The target is a carrier domain-containing protein from Candidatus Gottesmanbacteria, possibly just one domain of it, and the binder is a nanobody.

Target sequence: MNNLGSIKNIISEQFGVSDNIIEPDAKLASDLNLTQLEIIDILTILSRKLKFALPDNIDIESIKSVSDIQNLIEENSEDL

Starting nanobody: QVQLVESGGGSVQAGGSLRLSCAASGQISNIRVMGWFRQAPGKEREGVAALNLRYDYPYYADSVKGRFTVSLDNAKNTVYLQMNSLKPEDTALYYCAALVIFSSPRKRKQGRTYWGQGTQVTVSA

A model of the two together, with the target as the first chain:
Amino acid sequence: MNNLGSIKNIISEQFGVSDNIIEPDAKLASDLNLTQLEIIDILTILSRKLKFALPDNIDIESIKSVSDIQNLIEENSEDL
Amino acid sequence: QVQLVESGGGSVQAGGSLRLSCAASGQISNIRVMGWFRQAPGKEREGVAALNLRYDYPYYADSVKGRFTVSLDNAKNTVYLQMNSLKPEDTALYYCAALVIFSSPRKRKQGRTYWGQGTQVTVSA
């Protein structure tokens, strides 16, 4: 499943970020102007919407780019 | 329009425990996430723990995982940080923060972060 669309939709809807700058290489803080609390909210919404489990060992400081979110989803989504 | 008041800081020896409280007041119905940050002298402020209030889901920094627990008392609109097995490196000024999400008619939702004044935690060796 291509998760980029869902990631873009959540970030743009929840935080007013333009869709066209939400790209895999975009840095969440410096490019999208998101704070750590906003990133946490995004991850939680994505976990519920896309039905994947957030890992117990996630470091809130380790998620820095849109591609990091994509990888998190892929690594924690089974083959469904 | 959210006020956050921290309490519970203090001094303790290594191995000890403290519980921080953060009471939220004002327009609290739109709070989505509450979290704890800390800043030691000469270091940048770092995230410690956070709780998504909509889903009651906690997040932790690796450095505190297994030792700190964040929780919510809905009746008092208060978030707690239980800190066990404290280490000297946990010494810092601890801040409560709350993310509020606003929406406008023609724009996407916008986030705003409110901060408390900070409460000092000192852990002696």

Numbering runs sequentially along each chain, without an antibody scheme. All structures and binding outcomes here are computed estimates, and none has been measured.

The starting nanobody sits across the target helix that carries L37, I40, D41 and T44. Its R32 in CDR1 forms a salt bridge with target D41, while V33, framework F37 and CDR3's L99 cover the nearby hydrophobic surface. The CDR2 tyrosines lie along target T44, R48 and the loop beyond, and CDR3 reaches target residues E13 to G16. Every swap is in the nanobody, and each variant is compared with its parent, the best design so far.

Problem: Is the R54D, R108K, T113D variant better, worse or the same as the starting design?

Solution: Far better, by prediction. In CDR3, T113 only grazes the target, whereas D113 hydrogen-bonds to target T35, despite the like charge of target E38 nearby. K108 has a lighter hold on target E13 than arginine does, while the binder's R106 gains a salt bridge to that glutamate and K107 replaces K109 as its backbone partner. CDR2 position 54 has no steady contact either way. The credit cannot be divided, and all three swaps are kept.

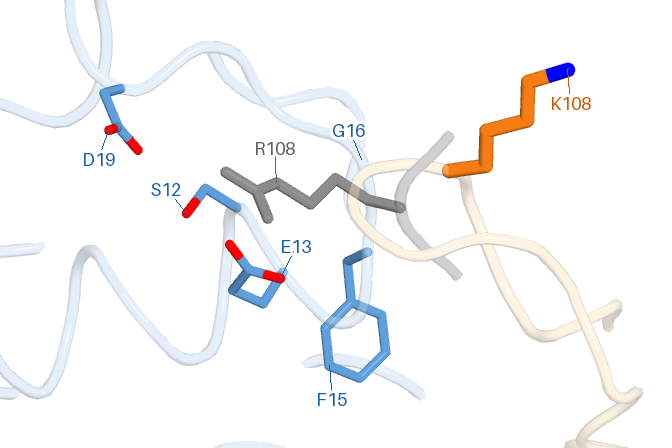
R108K near target E13, F15 and G16, with the old side chain gray, the new one orange and target residues blue. The close-ups each come from a single predicted structure, whose polar contacts are dashed; the discussion ignores those that don't recur across predictions.

Problem: Would adding N52S and Y59M improve our hit against the target?

Solution: Yes, an improvement is predicted. Both CDR2 swaps give up hydrogen bonds to target T44. S52 only brushes that residue, while M59 keeps the tyrosine's contact with target I40 and I58. Flexible, nonpolar methionine may suit these isoleucines better, though neither swap is tried alone. This variant becomes the parent.

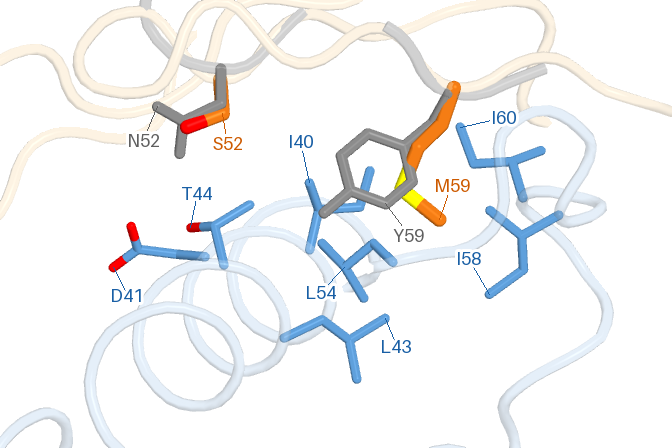
Y59M and N52S beside target I40, T44, I58 and I60.

Problem: Would Y57S with K108R be a step backward?

Solution: Yes, modelled binding worsens. CDR2's Y57 rests on target L54 and hydrogen-bonds to the backbone of target P55. Serine reaches neither and just skims target D56. R108 also loses the lysine's faint touch on target E13. The missing ring is the likelier cause, and the parent stays.

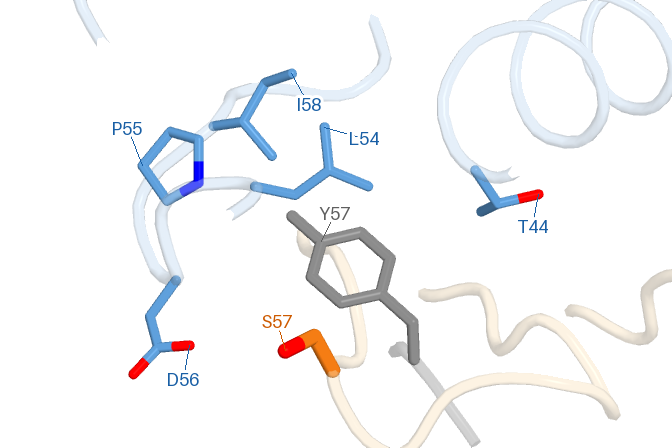
Y57S near target L54, P55 and D56.

Problem: Is the S52G, G111H variant going to bind worse?

Solution: Yes, worse in the prediction. In CDR3, H111 turns glycine's marginal contacts into packing against target F15 and a hydrogen bond to target E38, while G52 loses serine's light touch on target T44. The contacts do not explain the decline, though glycine may loosen CDR2. Neither swap is kept.

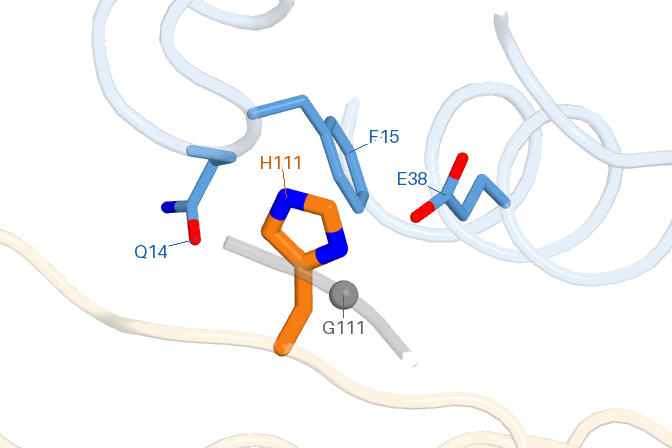
G111H beside target Q14, F15 and E38.

Problem: If I introduce S52Y, G111K and D113S, does binding go down?

Solution: Yes, predicted binding drops sharply, and no reliable bound arrangement emerges. In the parent, the small S52 and G111 lie close to the target and D113 hydrogen-bonds to target T35. Crowding by the larger side chains is plausible, but there are no trustworthy new contacts to confirm it. The parent stands.

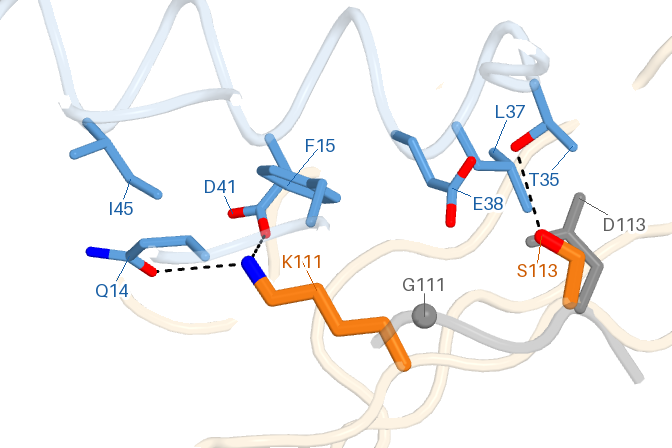
G111K and D113S near target F15, T35 and E38.

Problem: How does the A98G, L99P variant compare with the parent?

Solution: It is predicted to be far worse. L99 spans target L37, E38 and D41, but proline reaches only the leucine. Position 98 grazes target L37 either way, and the binder's G47 loses its backbone hydrogen bond to target E61. Both swaps may also distort the base of CDR3, and both are discarded.

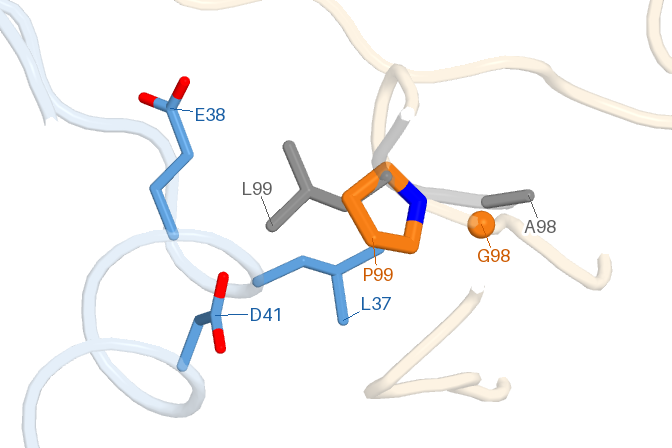
L99P and A98G beside target L37, E38 and D41.

Problem: Would Y55F with Y57F improve our hit?

Solution: No, it is computed to be a lateral change. F55 still lies against target T44 and R48. F57 still covers target L54, although the hydrogen bond to the backbone of target P55 goes. The rings appear to matter more than their hydroxyls. With nothing gained, the tyrosines remain.

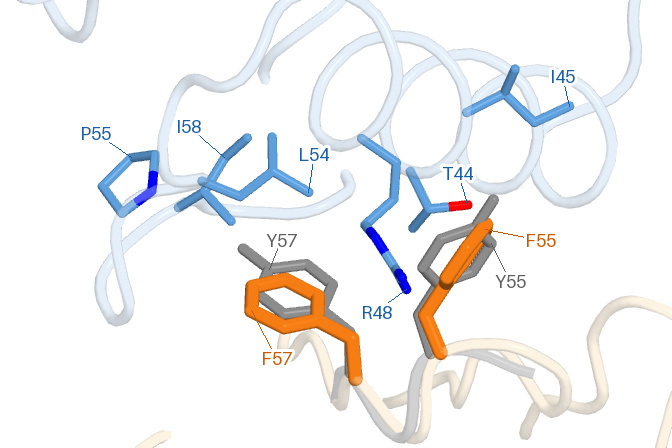
Y55F and Y57F near target T44, R48, L54 and P55.

Problem: Would Y55F with L99K set this binder back?

Solution: Yes, expected binding worsens greatly. F55 keeps the tyrosine's contacts and adds target L54. K99 still touches target L37 and E38 and now forms a salt bridge with target D41. Since Y55F is tolerated in the previous variant, suspicion falls on lysine: burying its charge may cost more than the bridge repays. The parent is unchanged.

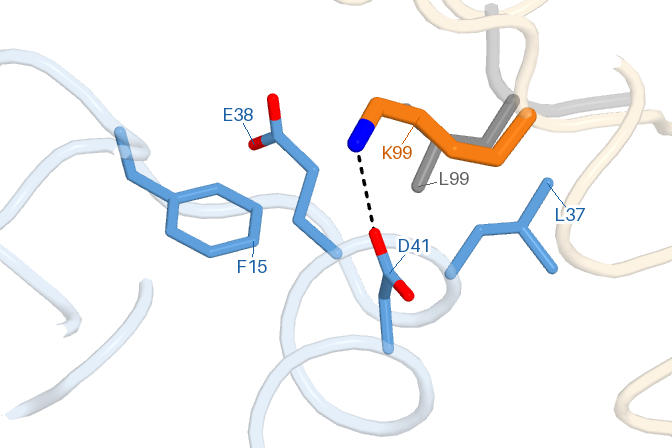
L99K beside target L37, E38 and D41.

Problem: Is the P58R, A97S variant going to bind worse?

Solution: No, it is predicted to bind better. Neither proline nor arginine at CDR2 position 58 has a steady target contact, and CDR3 position 97 only brushes target L37 before and after. The binder's Y55 does gain a hydrogen bond to the backbone of target T44, so the benefit may be indirect, through loop shape. Both swaps pass into the new parent.

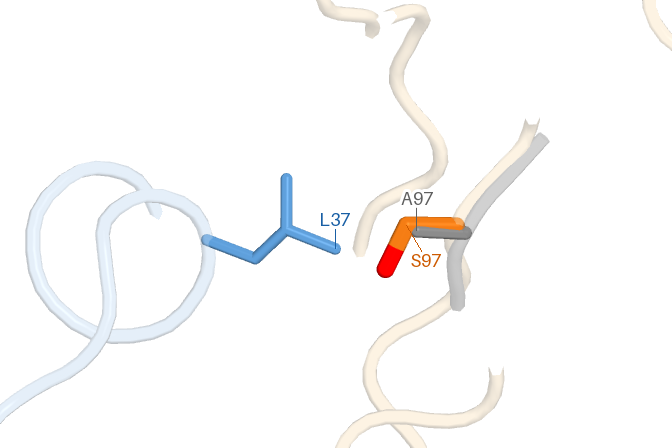
A97S beside target L37.

Problem: If I introduce R32M and G35T, does binding go down?

Solution: Yes, it falls steeply in the model. M32 loses arginine's salt bridge to target D41 and finds no steady partner, while T35, also in CDR1, presses on target L37 where glycine only grazes it. The nanobody shifts, breaking its Y55 bond to target T44 and its R106 bridge to target E13. Lost polarity or added bulk could be responsible, and the parent is retained.

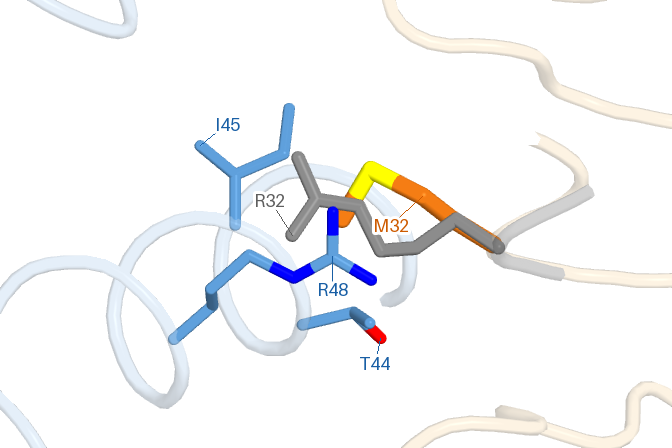
R32M near target T44, I45 and R48, with the old binder laid onto the new pose.

Problem: Is the R32Y, G35P, A98V variant better, worse or the same?

Solution: Far worse by prediction, with no dependable placement on the target. The swaps remove the arginine that pairs with target D41 and enlarge two small residues next to target L37. Crowding or a distorted backbone could be at fault, but no single swap can be blamed. None is kept.

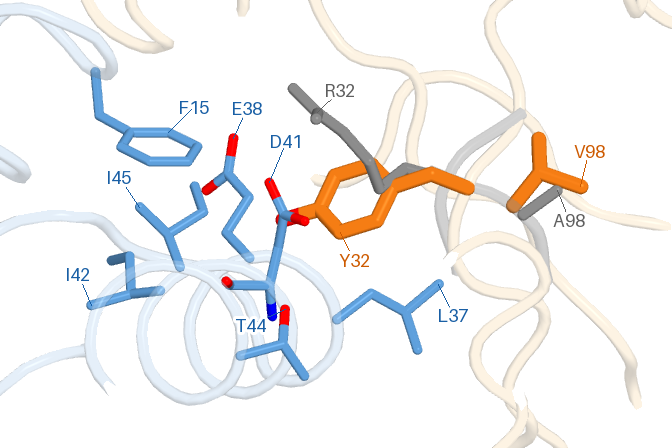
R32Y and A98V near target L37, D41 and I45, with the variant laid onto the earlier design's pose.

Problem: Would R32W with Y55H improve our hit?

Solution: No, a setback is predicted. H55 reproduces tyrosine's packing and hydrogen bonds at target T44 and R48, but W32 trades the salt bridge to target D41 for a glancing touch. The binder's R106 and K107 also let go of target E13, and a new bridge from its D54 to target R48 apparently fails to compensate. The parent stays.

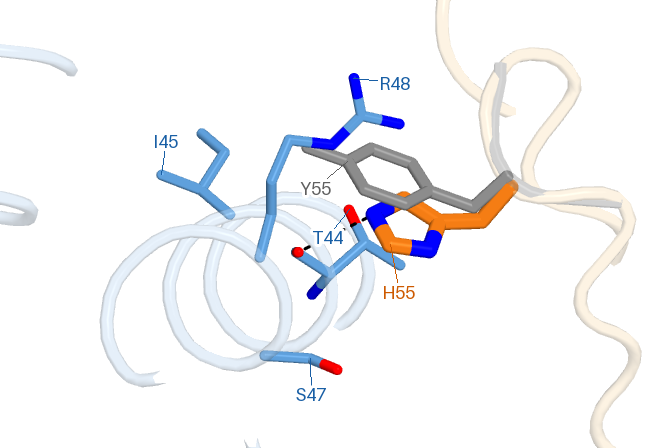
Y55H beside target T44 and R48.

Problem: Would S97D with L99I be a step backward?

Solution: Yes, a large one in predicted binding. I99 touches the same target residues as leucine, while D97 presses a carboxylate against hydrophobic target L37, which serine only skims. The binder's K107 and Q110 lose backbone bonds to target E13 and Q14. Either the misplaced charge or isoleucine's different branching may unsettle CDR3. Both swaps are dropped.

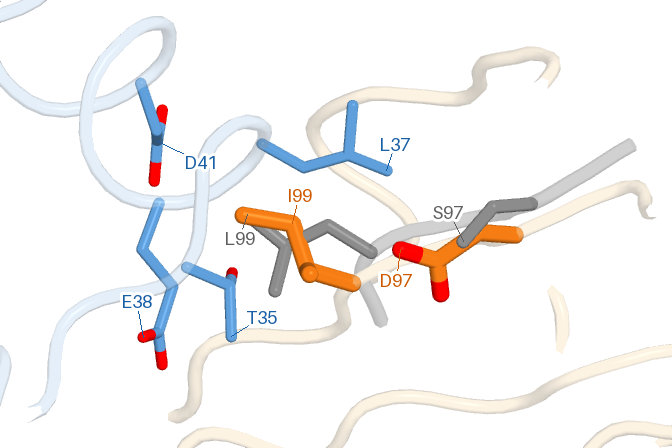
L99I and S97D near target L37, E38 and D41.

Problem: Is the I28T, R106N variant going to bind worse?

Solution: No, about equally, as modelled. CDR1 position 28 has no steady contact in either form. N106 gives up the salt bridge to target E13, while the binder's I101 and K109 settle against target F15 and Q14. CDR3 seems able to trade one grip for another here. The parent carries on.

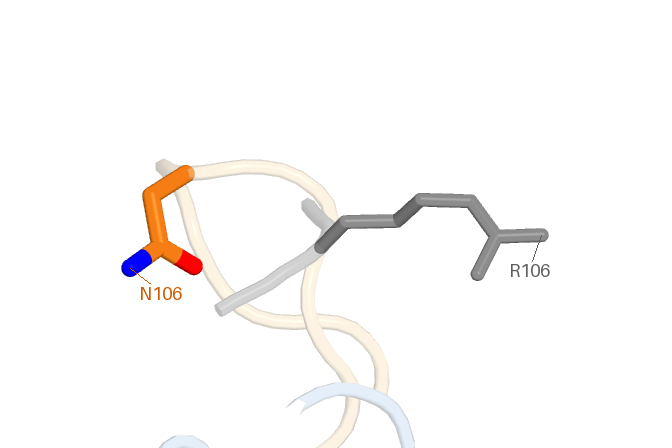
R106N with the old binder laid onto the new pose and no target residue close enough to draw.

Problem: If I introduce S52G and A98T, does binding go down?

Solution: Yes, computed binding drops. G52 again loses the touch on target T44, and T98 meets target L37 as lightly as alanine does. The binder's Y55 loses its bond to the target backbone, though its K107 gains a salt bridge with target E13. Both S52G variants decline, which casts suspicion on glycine without isolating it. The parent remains.

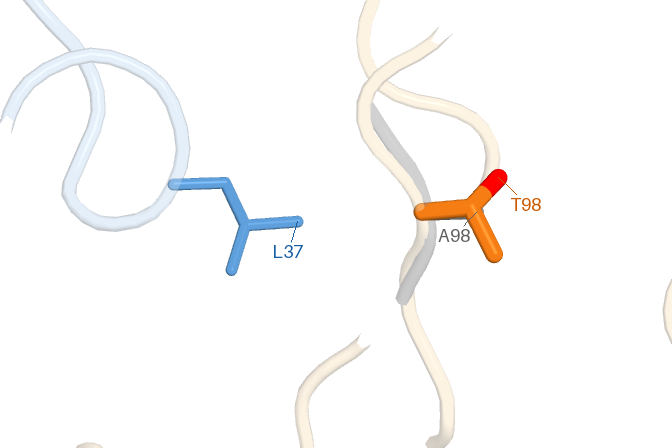
A98T beside target L37.

Problem: How does the R32N, Y55F variant compare with the parent?

Solution: It is predicted to be about the same. N32 replaces the salt bridge with a hydrogen bond to target D41, and F55 stays against target T44 and R48 without tyrosine's hydrogen bonds. This suggests that position 32 needs a polar partner for the aspartate, not necessarily a charged one. Neither swap is adopted.

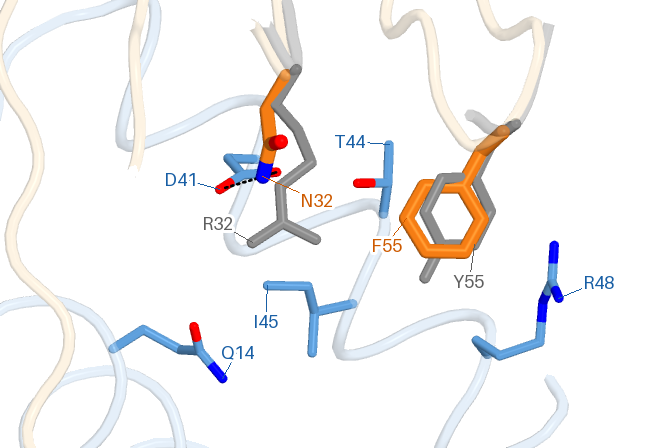
Y55F and R32N near target D41, T44 and R48.

Problem: Would Y55E with D113T improve our hit?

Solution: No, the prediction is a setback. E55 forms a salt bridge with target R48, but lacks the ring and the bond to the backbone of target T44. T113 escapes the like charge of target E38 yet loses the hydrogen bond to target T35. The more favorable charges seem not to cover these losses, so the parent stays.

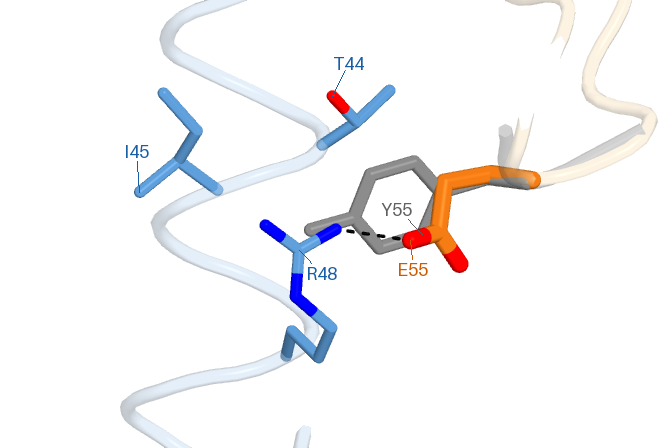
Y55E beside target T44, I45 and R48.

Problem: Would M59K with D113Q be a step backward?

Solution: Yes, predicted binding worsens markedly. Q113 preserves the hydrogen bond to target T35. K59 leaves target I40, which methionine covers, and bonds to the backbone of target I58 instead. The binder's G47 and Y60 lose backbone bonds to target E61 and I60. A charge among the isoleucines is the likelier culprit, and both swaps are set aside.

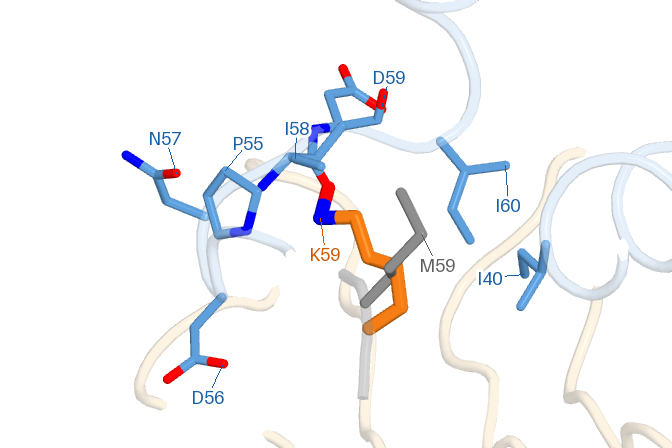
M59K near target I40, I58, D59 and I60.

Problem: Is the Y55F, I101V variant going to bind worse?

Solution: No, it is expected to bind about equally. F55 again keeps its packing against target T44 and R48 without the hydrogen bonds, and in CDR3 valine grazes target D41 just as isoleucine does. The binder's K107 gains a salt bridge to target E13, with no evident net benefit. The parent holds.

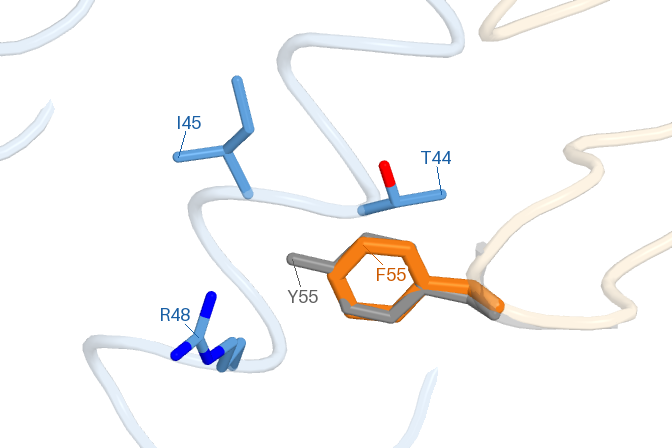
Y55F beside target T44, I45 and R48.

The best design overall carries N52S, R54D, P58R, Y59M, A97S, R108K and T113D. It is predicted to bind far better than the start, with a confidently modelled interface.

Final nanobody: QVQLVESGGGSVQAGGSLRLSCAASGQISNIRVMGWFRQAPGKEREGVAALSLDYDYRMYADSVKGRFTVSLDNAKNTVYLQMNSLKPEDTALYYCSALVIFSSPRKKKQGRDYWGQGTQVTVSA

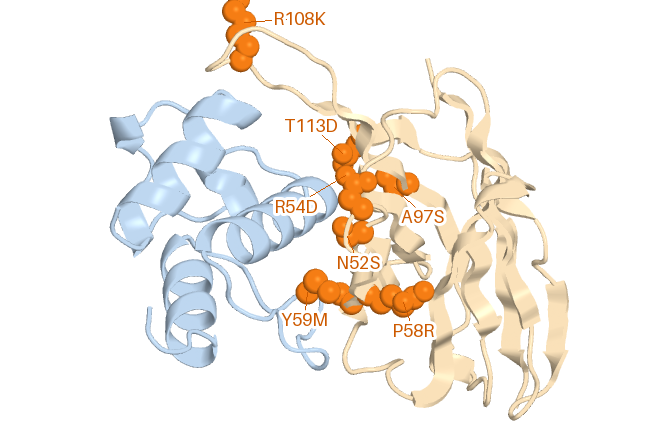
The whole final complex, with the target pale blue, the binder pale orange and side chains that differ from the start as orange spheres.

For this target, the predictions favor a nonpolar core: the binder's V33, F37, L99 and M59 covering target L37, I40, I58 and I60. Around it, they favor arginine or asparagine at binder position 32 to engage target D41, aromatic rings at 55 and 57 against target T44, R48 and L54, and aspartate at 113 bonding to target T35. The ring hydroxyls appear optional, as does the bridge from the binder's R106 to target E13.

The predictions also favor keeping serine at binder positions 52 and 97, alanine at 98 and glycine at 35 and 111. Judging from these combined swaps, the things to avoid are bulk at those small positions, glycine at 52, large hydrophobic residues at 32, proline at 99 and charges at 59, 97 or 99. A new salt bridge or hydrogen bond is not enough in itself to improve predicted binding.